Redesigning an antibody against a helix-turn-helix protein

The target is a helix-turn-helix domain-containing protein from Actinomycetes.

Target sequence: MADSRAVYSVREVARLLSLSLGSTYALVREGEIPARKLGGRWVIPKKRFHAWLDECTEQPTDEPEGWA

Starting antibody Fv: VH: QVQLVQSGGEVKKPGASVKVSCKASGYTFTKSFMSWVRQAPGQGLEWMGWIFIKLGSTNYEQKFQGRVTMTTDTSTGTAYMELRSLTSDDTAVYYCARGQLHRSEDALHLTPDVWGQGTTVTVSS VL: DIQLTQSPDSLAVSLGERATINCKSSQSLEKLDIFHSYMAWYQQKPGQPPKLLIYWNSTRASGVPDRFSGSGSGTDFTLTISSLQAEDVAVYYCQQVSMVFSTFGGGTKVDIK

The predicted pose of the binder on its target:
């Protein structure tokens, strides 16, 4: 919680997801993207963001096509 | 089991547009990214961009900005890539590929892991 | 912008011998802020889509034979086929991969000598 290097900024998340800054703030305020308000600004804990992405994407059970 | 089936080949005139479809099956379509890659005859692979299907956000390679639109129809599990203002330089096989998200302690990256069969687009006068 | 240069453009290798393919990046892939880039490698046979061999610089995709290995860091990356088999005749591509941008190398054709 105290280590700012353990978080993404909203701007960084916007770049990762290819969203506008405004759209990213909206998703944060709606609770879609896990975030915390710290000292009057939003931050996105990296571990929670990665877990959220994992929930938003299906990990392949296994093999990419291609090896017969 | 995971399969991407693309629409058939097309012949276009310069200045026209083409819209290629990519029907996904065998996985949860909305829990994925879709990448698009093309390959001109006798040439290498060229990344065009991706769409994050859950959010509808798109990331296009700079040379295609303004000419490409990537969309989806989640009710049919189909991704689309439309390329406008075609020239003979756009003659290529166009591939859709599921983007697999890989993450580590300090990084994320998106790798095309399952590919469609390709759609040949020929642009000739 | 990152550019990838593959070398050689083509090579011929005897069955059972080692094939070595190089991919050089115009910029280091390490420590590019939060958007680290990694190398992936693909095999493509005529009339087929590419198939993923290696991701994350050196991780073999599931089902890929042990004879394929990826190595390297920074700007210099290598795909090695330790004992070339007849079914390995193909074109091989490197790909710089991140969330925000991607590019492919020009390809290396591998044939049997």
């Amino acid at each position: 919680m105290a280590d700012s290097r353990a978080v993404y900024s909203v701007r960084e998340v916007a770049r990762l997801l290819s969203l506008s800054l405004g759209s990213t703030y909206a998703l944060v305020r709606e609770g879609e993207i896990p975030a915390r308000k710290l000292g009057g600004r939003w931050v996105i804990p990296k571990k929670r963001f990665h877990a959220w992405l994992d929930e938003c994407t299906e990990q392949p059970t296994d093999e990419p096509e291609g090896w017969a | 089991q995971v399969q991407l089936v693309q629409s058939g080949g097309e012949v276009k005139k310069p200045g026209a547009s083409v819209k290629v479809s990519c029907k996904a099956s065998g996985y949860t379509f909305t829990k994925s990214f879709m990448s698009w890659v093309r390959q001109a005859p006798g040439q290498g692979l060229e990344w065009m961009g991706w769409i994050f299907i859950k959010l509808g956000s798109t990331n296009y390679e700079q040379k295609f900005q303004g000419r490409v639109t990537m969309t989806t129809d989640t009710s049919t599990g189909t991704a689309y890539m439309e390329l406008r203002s075609l020239t003979s330089d756009d003659t290529a096989v166009y591939y859709c590929a599921r983007g697999q998200l890989h993450r580590s302690e300090d990084a994320l990256h998106l790798t095309p892991d399952v590919w469609g069969q390709g759609t040949t687009v020929t642009v000739s006068s | 912008d990152i550019q990838l240069t593959q070398s050689p453009d083509s090579l011929a290798v005897s069955l059972g011998e080692r094939a070595t393919i190089n991919c050089k990046s115009s910029q280091s892939l390490e420590k590019l802020d939060i958007f680290h880039s990694y190398m992936a490698w693909y095999q493509q046979k005529p009339g087929q889509p590419p198939k993923l061999l290696i991701y994350w610089n050196s991780t073999r995709a599931s089902g890929v034979p042990d004879r394929f290995s990826g190595s390297g860091s920074g700007t210099d990356f290598t795909l090695t086929i330790s004992s070339l088999q007849a079914e390995d005749v193909a074109v091989y591509y490197c790909q710089q991969v991140s969330m925000v941008f991607s590019t492919f190398g020009g390809g290396t054709k591998v044939d049997i000598k």

All structures and binding outcomes here are computed predictions, not measurements. Each chain is numbered sequentially; H: and L: mark the antibody's heavy and light chains, and unprefixed residues are the target's.

1. Replacing H:phenylalanine 52 to valine and L:serine 62 to tryptophan gives a design that ranks far lower, so the starting antibody remains the reference. H:Phe52, in CDR-H2, lies against Leu17 and Leu53, while L:Ser62 only grazes Glu63 and Pro64. The variant has no reliable pose, but valine may be too short to cover those leucines.

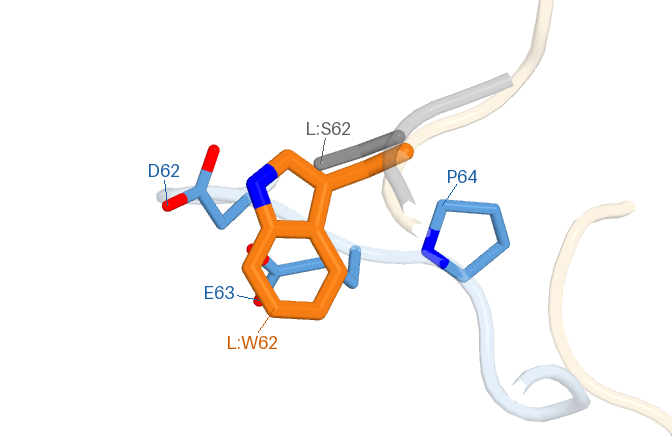
L:serine 62 to tryptophan, overlaid on the earlier pose near Asp62, Glu63 and Pro64, with the old side chain gray, the new one orange and target residues blue. Throughout, dashed lines are the polar contacts of just the one model drawn; the discussion ignores those that don't recur across predictions.

2. This design combines H:serine 57 to leucine, H:asparagine 59 to isoleucine, H:arginine 98 to glycine and H:leucine 101 to phenylalanine. It underperforms badly in silico and is dropped. In the reference, H:Ser57 hydrogen-bonds to the Leu17 backbone, H:Asn59 meets Ser18 and H:Leu101 meets Leu53. No dependable complex emerges, possibly because greasy side chains displace polar ones along the target's loop.

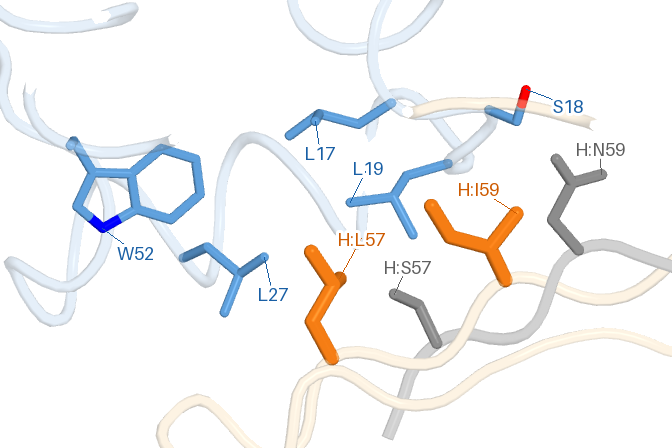
H:serine 57 to leucine and H:asparagine 59 to isoleucine, with Leu17, Ser18, Leu19, Leu27 and Trp52.

3. With H:lysine 31 to tyrosine and H:threonine 58 to histidine, the antibody is predicted to bind worse, and the reference stays. H:Lys31, in CDR-H1, runs along Cys56 through Glu58 and hydrogen-bonds to the backbones of Glu55 and Glu58. H:Thr58 bonds to Ser18 through its own backbone. The new pose is uncertain, though a rigid ring may suit the acidic stretch less than flexible, positive lysine.

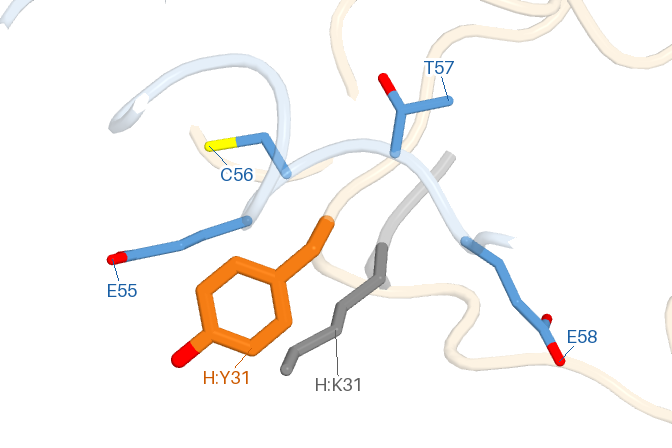
H:lysine 31 to tyrosine, beside Glu55, Cys56, Thr57 and Glu58.

4. The pair H:leucine 55 to phenylalanine and L:valine 100 to isoleucine ranks higher and becomes the reference. H:Leu55 reached only Leu27, whereas the phenylalanine also meets Leu19 and Trp52, apparently filling out a hydrophobic patch. In CDR-L3, the longer isoleucine turns a glancing touch on Arg15 into steady contact. Either replacement could be responsible.

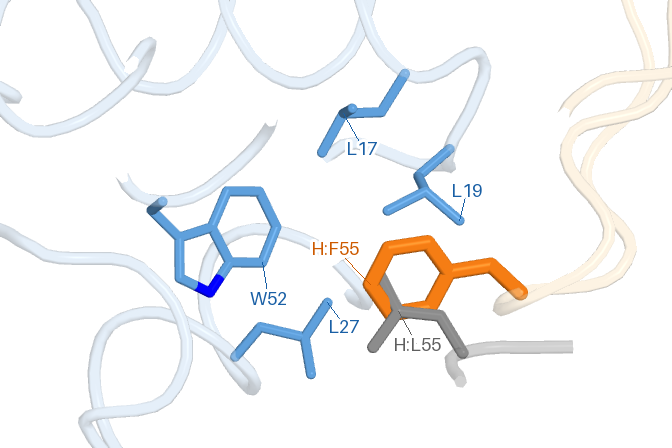
H:leucine 55 to phenylalanine, among Leu17, Leu19, Leu27 and Trp52.

5. Next come H:threonine 28 to valine, H:serine 57 to arginine, H:arginine 98 to tyrosine and L:isoleucine 34 to leucine. The set is computed to be highly unfavorable and is discarded. It again removes the serine that bonds to Leu17, and reshapes the CDR-L1 residue resting on Tyr8 and Glu12. With no trustworthy pose, the cause stays open.

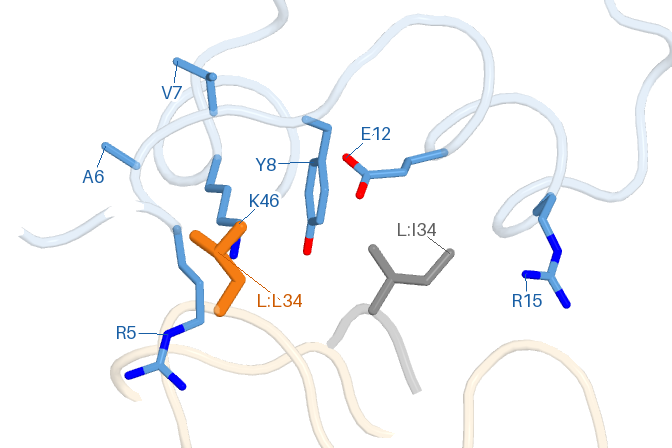
L:isoleucine 34 to leucine, overlaid on the earlier pose near Tyr8, Glu12 and Arg15.

6. A design with H:serine 57 to arginine and H:glutamate 105 to aspartate ranks far lower and is not kept. H:Glu105 only brushes Lys46, Lys47 and His50, while H:Ser57 nestles against Leu17, Ser18 and Leu19. The variant cannot be placed with confidence, but a long arginine crowding the serine's niche is the likelier explanation.

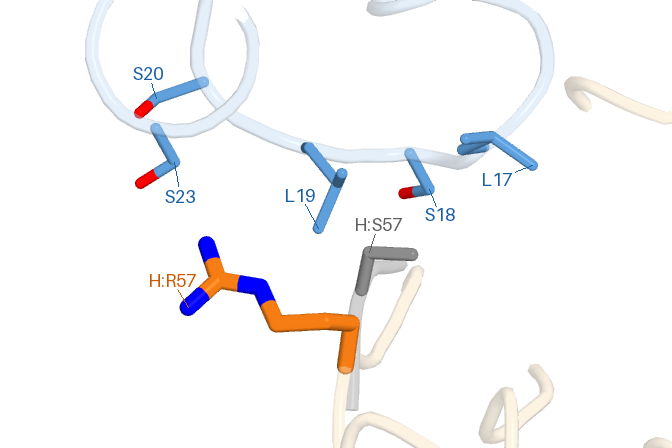
H:serine 57 to arginine, with Leu17, Ser18, Leu19, Ser20 and Ser23.

7. Here the replacements are H:tyrosine 27 to arginine, H:lysine 31 to tyrosine, H:asparagine 59 to isoleucine and L:isoleucine 34 to proline. Predicted binding is much worse, so the reference holds. The side chains that met Glu55 and Tyr8 both go, and proline may also distort CDR-L1. No reliable pose is available to separate these effects.

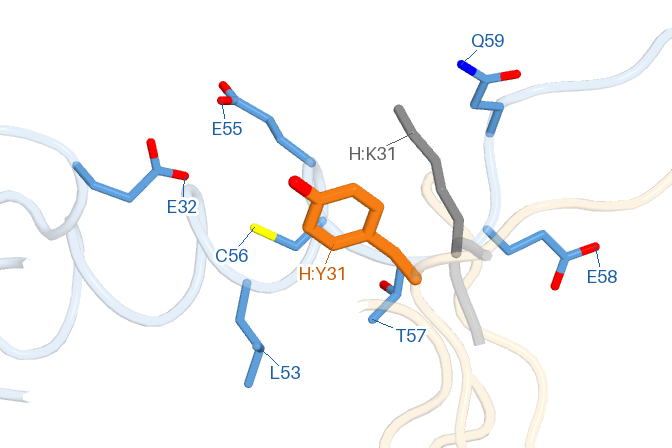
H:lysine 31 to tyrosine, overlaid on the earlier pose near Glu55, Cys56, Thr57 and Glu58.

8. Combining H:phenylalanine 52 to tryptophan, H:serine 57 to tyrosine, H:leucine 101 to isoleucine and L:serine 62 to asparagine greatly underperforms in silico, and nothing carries forward. H:Phe52 and H:Ser57 both adjoin Leu17, so enlarging them together may overfill that space, though the pose is too uncertain to tell. With design 1, this hints that position 52 needs a matched size.

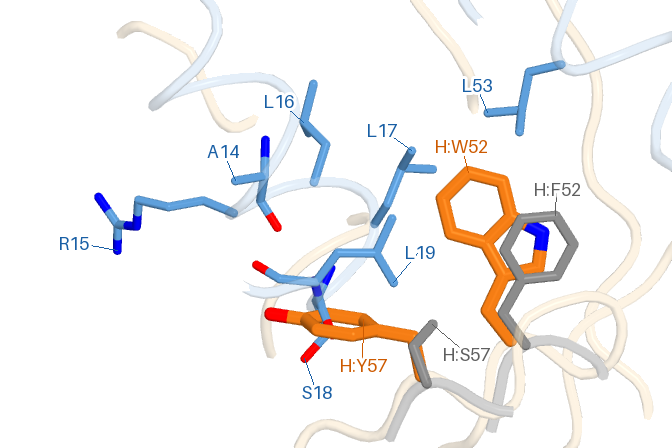
H:serine 57 to tyrosine and H:phenylalanine 52 to tryptophan, overlaid on the earlier pose near Leu17, Ser18, Leu19 and Leu53.

9. In CDR-H3, H:glutamine 100 to methionine, H:arginine 103 to tyrosine and H:alanine 107 to serine together rank far higher, making a new reference. Methionine settles against Pro60, where glutamine had no lasting contact. Tyrosine keeps arginine's contacts with His50 and Asp54 but trades the Asp54 salt bridge for a hydrogen bond; its flat ring may fit the helix surface better. Position 107 still just skims His50. Elsewhere, L:Asp33 gains a salt bridge to Lys46.

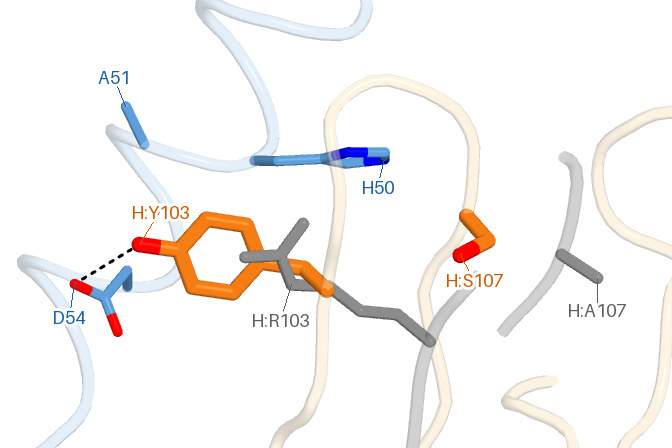
H:arginine 103 to tyrosine and H:alanine 107 to serine, with His50, Ala51 and Asp54.

10. This design carries H:isoleucine 53 to valine, H:glycine 99 to glutamate, H:serine 104 to aspartate and H:glutamate 105 to aspartate. It is predicted to bind better and takes over as the reference. The replaced residues' contacts do not explain why: 53 and 99 stay off the target, 104 keeps its backbone bond to His50, and 105 still meets Lys47 but loses its salt bridge there. The L:Asp33 bridge to Lys46 also goes. The gain may be indirect, as H:Phe33 now reaches Leu53, H:Leu101 reaches Asp54 and H:Leu108 reaches Phe49.

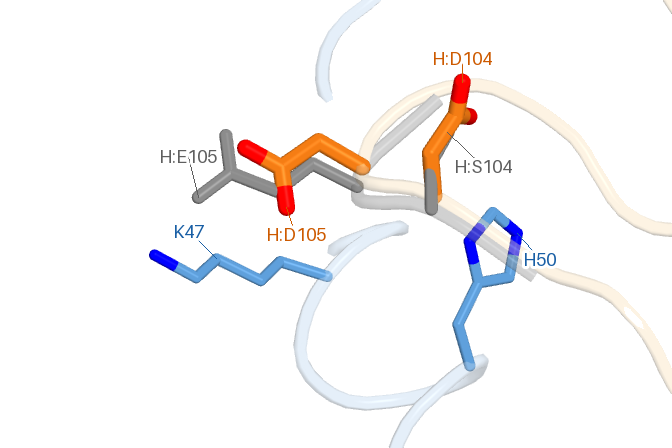
H:glutamate 105 to aspartate and H:serine 104 to aspartate, beside Lys47 and His50.

11. On the light chain, L:phenylalanine 35 to glycine, L:serine 58 to threonine and L:threonine 59 to isoleucine rank lower and are set aside. The CDR-L1 phenylalanine covers Arg15 and Leu16, which glycine, lacking a side chain, cannot do. Positions 58 and 59 make no steady contact before or after. H:Tyr103 also loses its hydrogen bond to Asp54.

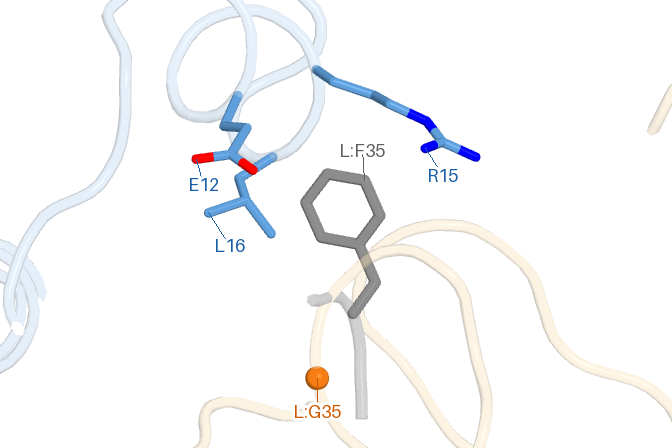
L:phenylalanine 35 to glycine, with Glu12, Arg15 and Leu16.

12. Pairing H:histidine 102 to asparagine with L:phenylalanine 35 to glycine is computed to be unfavorable, leaving the reference in place. Neither residue at 102 engages the target, which points to the missing ring. L:Ile34 picks up Arg15, but the hydrogen bonds from H:Lys31 to Glu55 and from H:Tyr103 to Asp54 disappear.

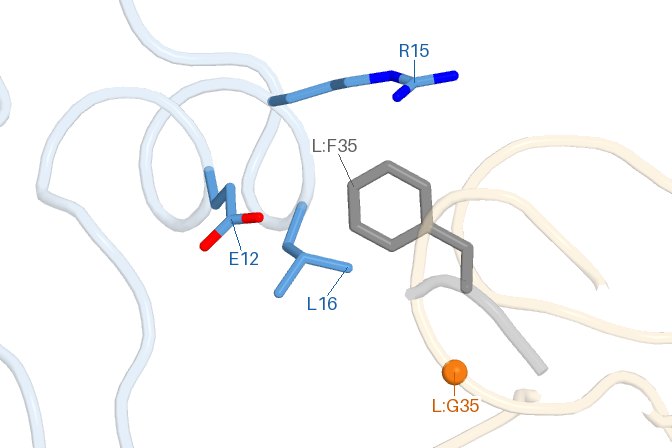
L:phenylalanine 35 to glycine, near Glu12, Arg15 and Leu16.

13. Restoring starting residues with H:glutamate 99 to glycine, H:tyrosine 103 to arginine, H:aspartate 105 to glutamate and H:serine 107 to alanine ranks far lower, so the reference stands. Arginine regains its salt bridge to Asp54, yet position 105 slips off Lys47, H:Phe33 leaves Leu53 and L:Phe35 leaves Leu16. H:Met100 is still present, so it seems unable to sustain the earlier gains alone.

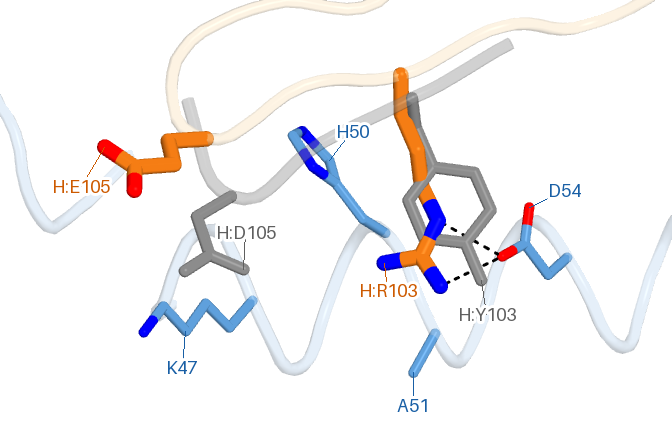
H:tyrosine 103 to arginine and H:aspartate 105 to glutamate, with Lys47, His50, Ala51 and Asp54.

14. With L:aspartate 33 to glycine, L:phenylalanine 35 to glycine and L:threonine 59 to isoleucine, the design underperforms in silico and is dropped. Arg15 loses both its salt bridge to L:Asp33 and the ring it shared with Leu16. Glycine at 35 has now accompanied a decline with different partners, which implicates it, although it is never tested alone.

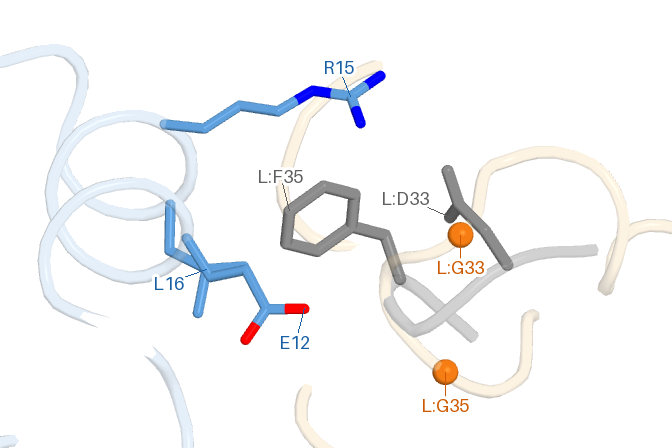
L:phenylalanine 35 to glycine and L:aspartate 33 to glycine, beside Glu12, Arg15 and Leu16.

15. The combination of H:lysine 54 to glycine, H:leucine 108 to serine and L:phenylalanine 35 to isoleucine is predicted to bind far worse and is not kept. In the reference, H:Lys54 forms a salt bridge with Glu32, and H:Leu108 sits among Leu16, Phe49, His50 and Leu53. No credible pose results, plausibly because that charge pair is gone and small, polar serine cannot fill the hydrophobic site.

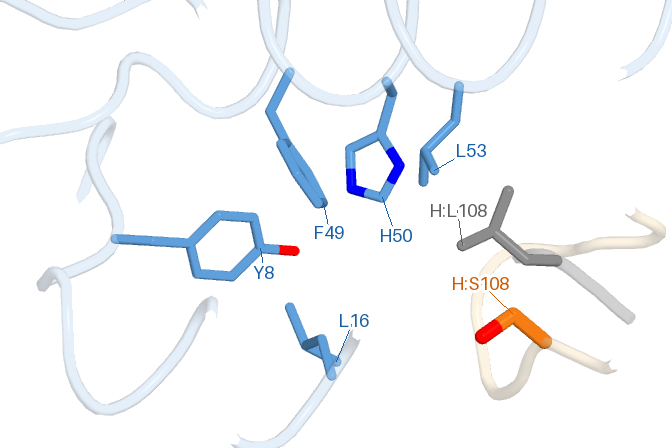
H:leucine 108 to serine, among Tyr8, Leu16, Phe49, His50 and Leu53.

The best overall is design 10, which also carries the replacements from designs 4 and 9. It ranks far higher than the start and has a confidently predicted interface.

Final sequence: VH: QVQLVQSGGEVKKPGASVKVSCKASGYTFTKSFMSWVRQAPGQGLEWMGWIFVKFGSTNYEQKFQGRVTMTTDTSTGTAYMELRSLTSDDTAVYYCAREMLHYDDDSLHLTPDVWGQGTTVTVSS VL: DIQLTQSPDSLAVSLGERATINCKSSQSLEKLDIFHSYMAWYQQKPGQPPKLLIYWNSTRASGVPDRFSGSGSGTDFTLTISSLQAEDVAVYYCQQVSMIFSTFGGGTKVDIK

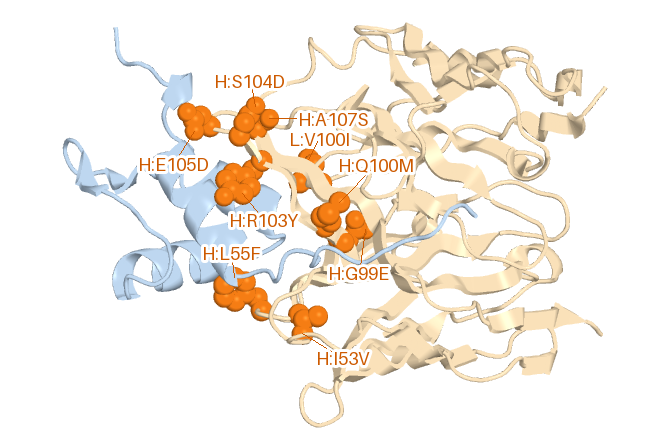
The final complex, with the target pale blue, the antibody pale orange and side chains that differ from the start as orange spheres.

The predictions favor hydrophobic cover for the target's exposed helical surfaces: H:Phe52 over Leu17 and Leu53, H:Phe55 at Leu19, Leu27 and Trp52, H:Leu101 at Leu53, H:Leu108 between Leu16 and Phe49, and L:Phe35 with L:Ile100 over Arg15 and Leu16. The favored CDR-H3 also sets methionine against Pro60 and tyrosine along His50 and Asp54. Around these contacts, the better designs keep polar partners: small H:Ser57 at the Leu17 backbone, H:Lys31 along Glu55 through Glu58, H:Lys54 at Glu32 and L:Asp33 at Arg15.

The predictions disfavor designs that add bulk at H:57, resize H:Phe52, put tyrosine at H:31 or shrink L:Phe35 or H:Leu108. A salt bridge to Asp54 or Lys47 appears dispensable, since higher-ranking designs give up each. Because every replacement comes with others, the support is firmest for patterns that recur, especially keeping serine at H:57 and the ring at L:35.